The target is the head-to-tail stopper protein of a Stormageddonvirus, possibly just one domain of it. Its site consists mostly of strands, with adjoining loops, and mixes charged and hydrophobic side chains.

Target: MYIRSCKGHRPPSLTEEIPMNDMMHRPEVSFPLRAIGKGEYEGTKVINGTKVVMNADKSMWAENTWSLHVWTVKADEDGYERYTLIHKSTEWSLKDCRMQAKMIATYEI

Starting antibody Fv: VH: EVQLVESGGGLVQPGGSLRLSCAASGYTKDGSIFHWVRQAPGKGLEWVGYNRYGSGRTNYNEKFKGRFTISSDKSKNTAYLQMNSLRAEDTAVYYCSRSAGFGELDYWGQGTLVTVSS VL: DIQMTQSPSSLSASVGDRVTITCRASQAINDFLAWYQQKPGKAPKLLIYSASKLATGVPSRFSGSGSGTDFTLTISSLQPEDFATYYCQEVRTTPYTFGQGTKVEIK

HC and LC mark the antibody's heavy and light chains, each numbered sequentially. Structures and mutation effects all come from computational prediction, not measurement. The template is the best design so far.

## Round 1

How does HC Y50H alter recognition of the target?

Result: Predicted recognition worsens. Y50, in CDR-H2, only grazes target Y83. The histidine variant cannot be positioned reliably, so the cause is uncertain.

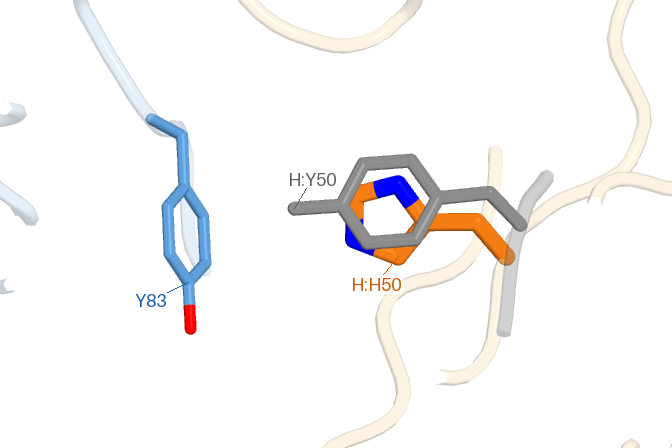
HC Y50H near target Y83, with the old side chain gray, the new orange and target residues blue. Each close-up shows one of several predicted models, with close polar atoms joined by dashes; the description keeps to bonds found in a majority of the models.

## Round 2

Claim: the LC Y96F variant and the template bind about equally. True or false?

Result: False; predicted binding improves, and this becomes the template. In CDR-L3, tyrosine skims target W71, whereas phenylalanine packs against it. Dropping the hydroxyl probably suits this hydrophobic neighbour.

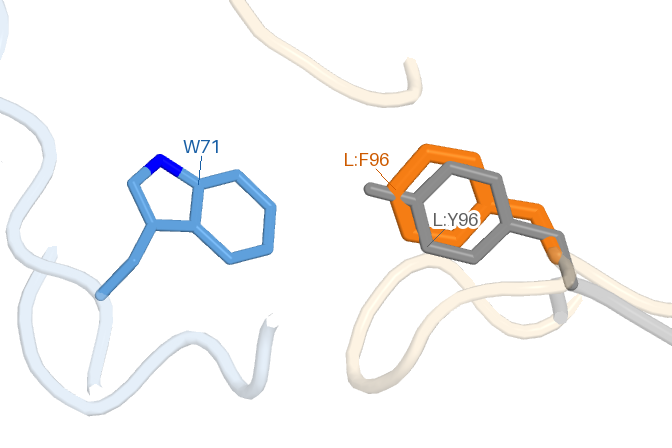
LC Y96F with target W71.

## Round 3

Does LC V91E weaken the hold on the target?

Result: No, the predicted hold is firmer, and the mutation is kept. Both CDR-L3 side chains brush target W71 and L85, but glutamate also approaches target K88. Charge attraction may help, though no salt bridge appears.

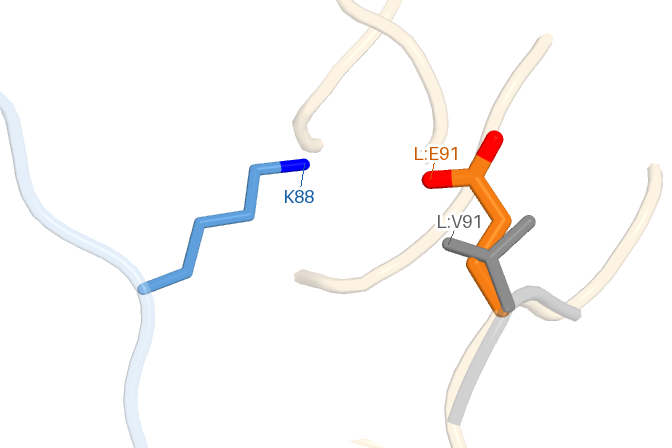
LC V91E with target K88.

## Round 4

How does HC A100L + LC F32G + LC R92Q alter recognition?

Result: Predicted recognition worsens greatly. Glycine removes CDR-L1 packing against target L85 and K88. In CDR-L3, glutamine keeps the hydrogen bonds to target L85 but loses packing on T84. HC L100 merely grazes target W61. Lost packing is a plausible cause, but no mutation is isolated.

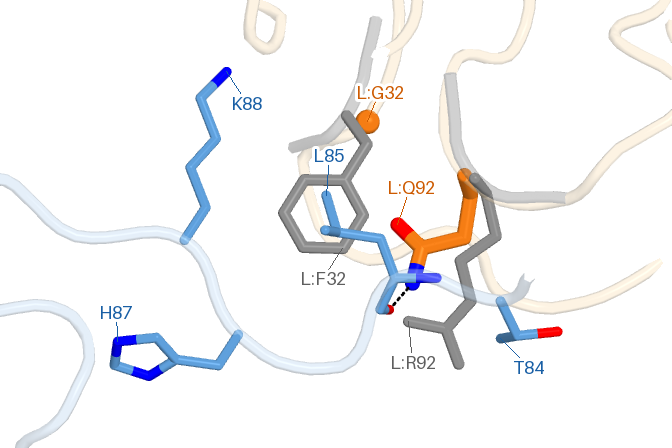
LC R92Q and LC F32G with target T84, L85, H87 and K88.

## Round 5

Claim: the HC G54W variant and the template bind about equally. True or false?

Result: False; predicted binding is worse. Glycine lies just beside target I36. Tryptophan reaches target G37, but HC R52 loses target I36, and HC R57 loses target N55 and Y83. The bulky ring may displace CDR-H2.

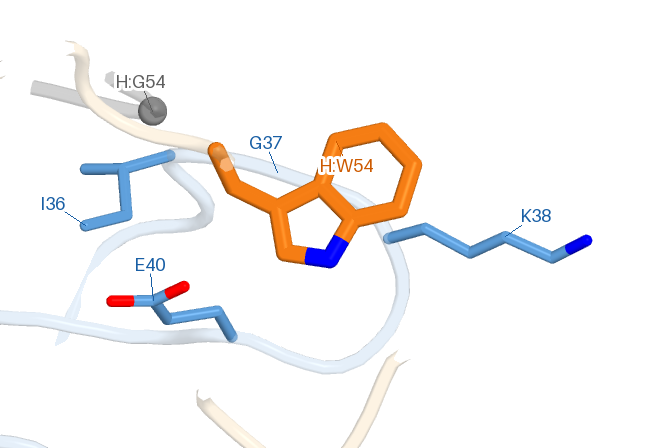
HC G54W with target I36, G37, K38 and E40.

## Round 6

Does HC Y27H + HC R57Y weaken the hold?

Result: Yes, the predicted hold is much weaker. In CDR-H2, tyrosine packs against and hydrogen-bonds to target Y83, but forfeits arginine's salt bridge to target E42 and hydrogen bond to N55. HC H27 only brushes target M60. The missing charge is the likelier cause.

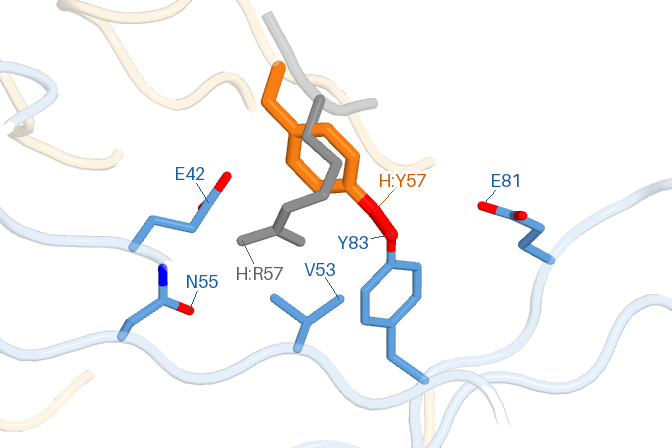
HC R57Y with target E42, V53, N55, E81 and Y83.

## Round 7

How does HC S55I + HC R57W alter recognition?

Result: Predicted recognition worsens sharply. Tryptophan engages target Y83 but drops the bonds to E42 and N55. Isoleucine loses serine's hydrogen bond to target E42 and its packing on I36. Depriving that carboxylate of two partners probably hurts.

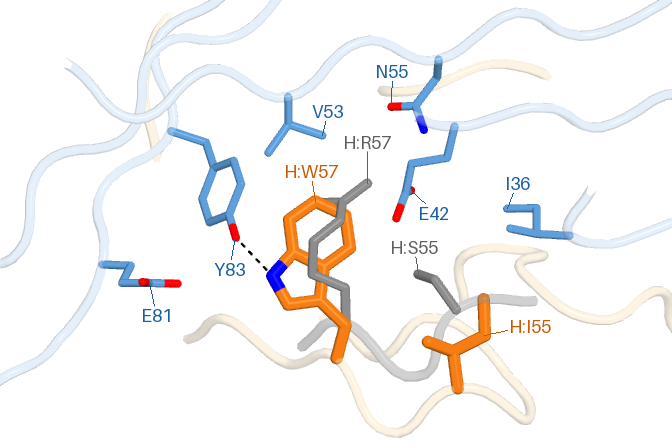
HC R57W and HC S55I with target I36, E42, V53, N55, E81 and Y83.

## Round 8

Claim: the HC S32R variant and the template bind about equally. True or false?

Result: True, as predicted; the template stays. In CDR-H1, serine hardly reaches target E40, while arginine forms salt bridges with target E40 and D57 and bonds to the K58 backbone. The cost of desolvating these charges may cancel the gain.

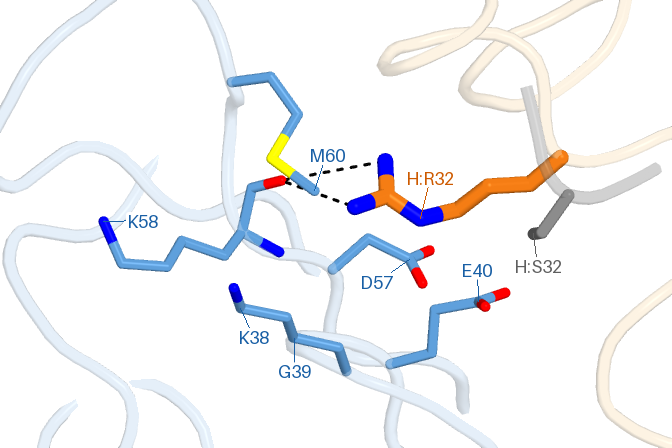
HC S32R with target K38, G39, E40, D57, K58 and M60.

## Round 9

Does HC R57G weaken the hold?

Result: Yes, the predicted hold is reduced. Glycine abandons target E42, N55 and Y83. This lone mutation supports the inference that losing arginine contributed in rounds 6 and 7.

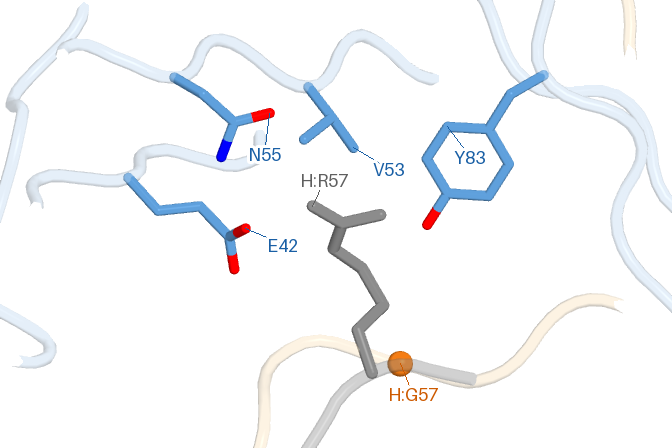
HC R57G with target E42, V53, N55 and Y83.

## Round 10

How does HC F102Y alter recognition?

Result: Predicted recognition worsens. The CDR-H3 ring still rests on target W71 and adds packing and a hydrogen bond with N55. These contacts do not explain the decline; burying a hydroxyl may be costly.

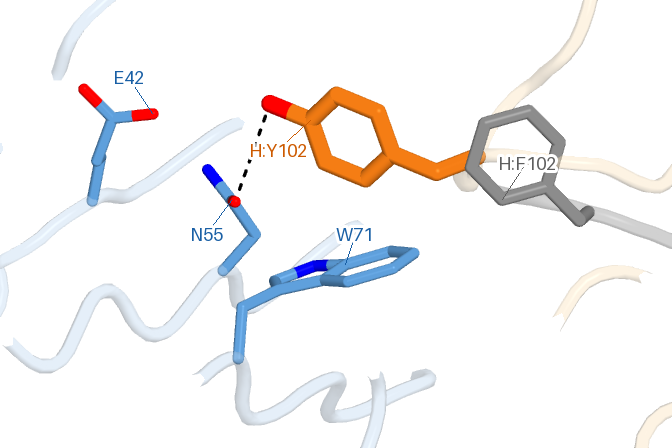
HC F102Y with target E42, N55 and W71, the old binder overlaid on the new pose.

## Round 11

Claim: the HC G54A + HC G101I + LC F96L variant and the template bind about equally. True or false?

Result: False; predicted binding is worse. Replacing the glycines adds packing, alanine on target I36 and isoleucine on target H69, but LC L96 loses target W71. That loss may dominate, though the effects cannot be separated.

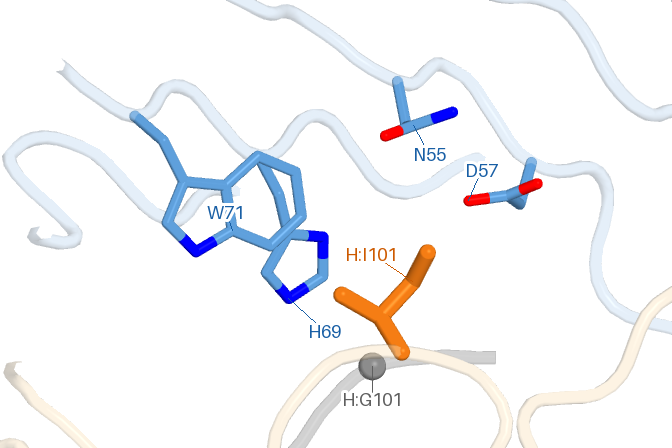
HC G101I with target N55, D57, H69 and W71.

## Round 12

Does HC Y107F weaken the hold?

Result: No, the predicted hold is about the same, and the template stays. This CDR-H3 residue goes from grazing target W61 to packing against it, apparently too little to matter.

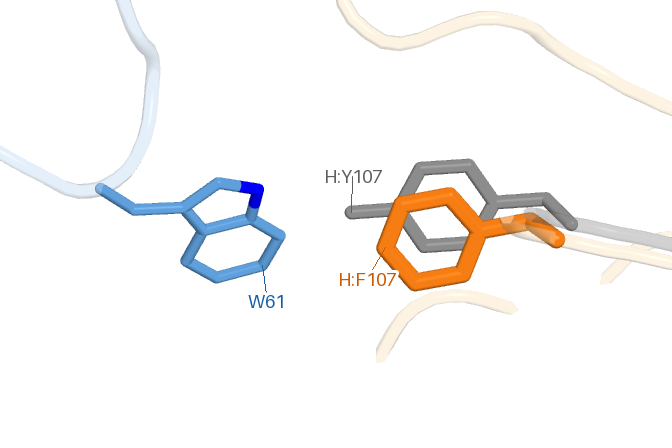
HC Y107F with target W61.

## Round 13

How does HC D30Y + HC G54N alter recognition?

Result: Predicted recognition improves, and both are kept. In CDR-H1, aspartate has no stable contact, whereas tyrosine lies against target K38, G39, K58 and M60. Asparagine packs on target I36 and hydrogen-bonds to E40. Together they seem to outweigh contacts lost by HC K29, R52 and R57.

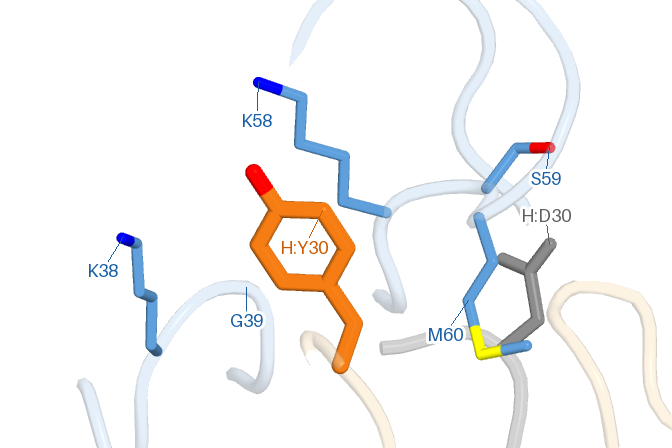
HC D30Y with target K38, G39, K58, S59 and M60, the old binder overlaid on the new pose.

## Round 14

Claim: the HC F102L variant and the template bind about equally. True or false?

Result: True, as predicted; phenylalanine stays. In this template it contacts target S67, H69 and K88, while leucine settles on W71. Given round 10, being nonpolar may matter more here than being aromatic.

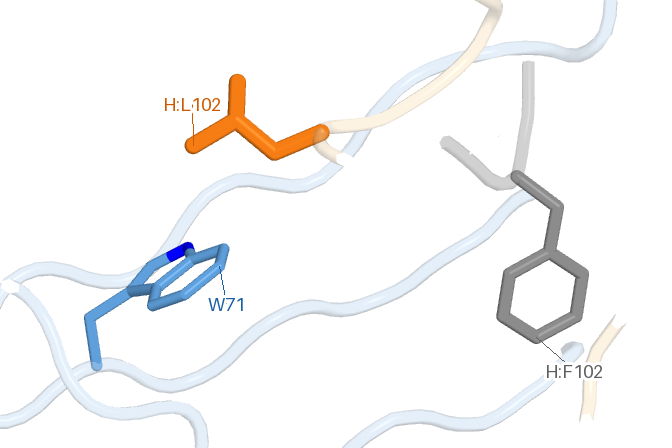
HC F102L with target W71, the old binder overlaid on the new pose.

## Round 15

Does HC R52N + HC G101S + HC D106V weaken the hold?

Result: No, the predicted hold is firmer, and all three are kept. In CDR-H2, asparagine trades salt bridges with target E40 and D57 for a hydrogen bond to E40. In CDR-H3, serine loses glycine's backbone bond to target S67, while valine packs on target M60 and W61, where aspartate only skimmed W61. That hydrophobic match may drive the gain, but it is not isolated.

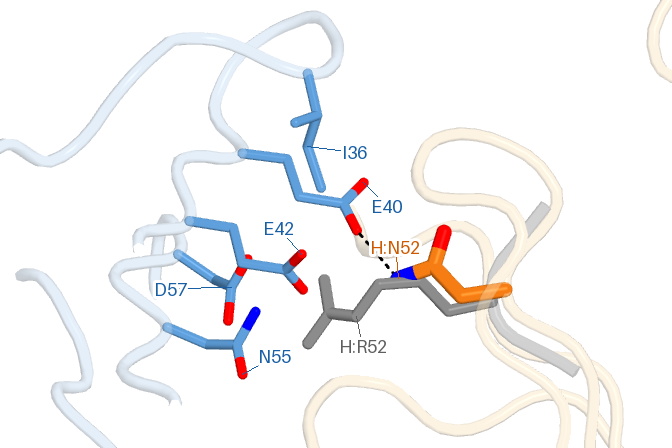
HC R52N with target I36, E40, E42, N55 and D57.

## What the target wants

The best design comes from round 15 and is predicted to bind far better than the start, with a confidently modelled interface.

Final sequence: VH: EVQLVESGGGLVQPGGSLRLSCAASGYTKYGSIFHWVRQAPGKGLEWVGYNNYNSGRTNYNEKFKGRFTISSDKSKNTAYLQMNSLRAEDTAVYYCSRSASFGELVYWGQGTLVTVSS VL: DIQMTQSPSSLSASVGDRVTITCRASQAINDFLAWYQQKPGKAPKLLIYSASKLATGVPSRFSGSGSGTDFTLTISSLQPEDFATYYCQEERTTPFTFGQGTKVEIK

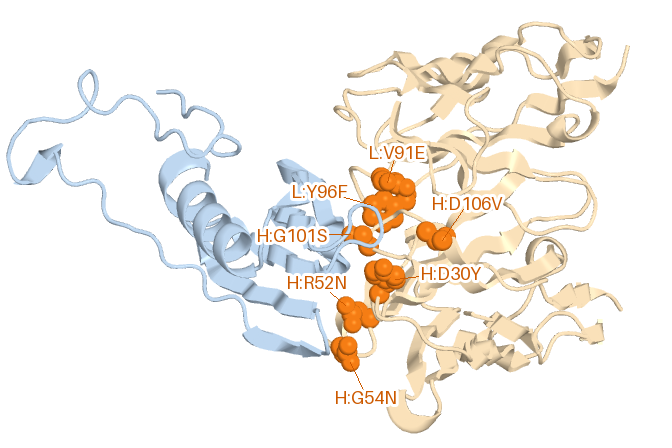
The final complex, target pale blue and binder pale orange, with side chains changed from the start as orange spheres.

The predictions favor nonpolar side chains near target W71: phenylalanine at LC 96, and phenylalanine or leucine at HC 102. Target M60 and W61 are covered by hydrophobic surface, including HC Y30 and V106, both introduced alongside other mutations.

Target E42 favors the positive charge of HC R57, while target E40 takes neutral hydrogen-bond donors at HC 32, 52 and 54. Near target K88, glutamate suits LC 91, and HC E104 supplies a salt bridge. LC F32 packs on target L85 and K88, and LC 92–94 hydrogen-bond along the target's R82–L85 strand.

The predictions argue against replacing HC R57, stripping the LC 32 and 92 packing together, tryptophan at HC 54, tyrosine at HC 102 or LC 96 and, less certainly, histidine at HC 50. Extra contacts alone do not ensure better predicted binding.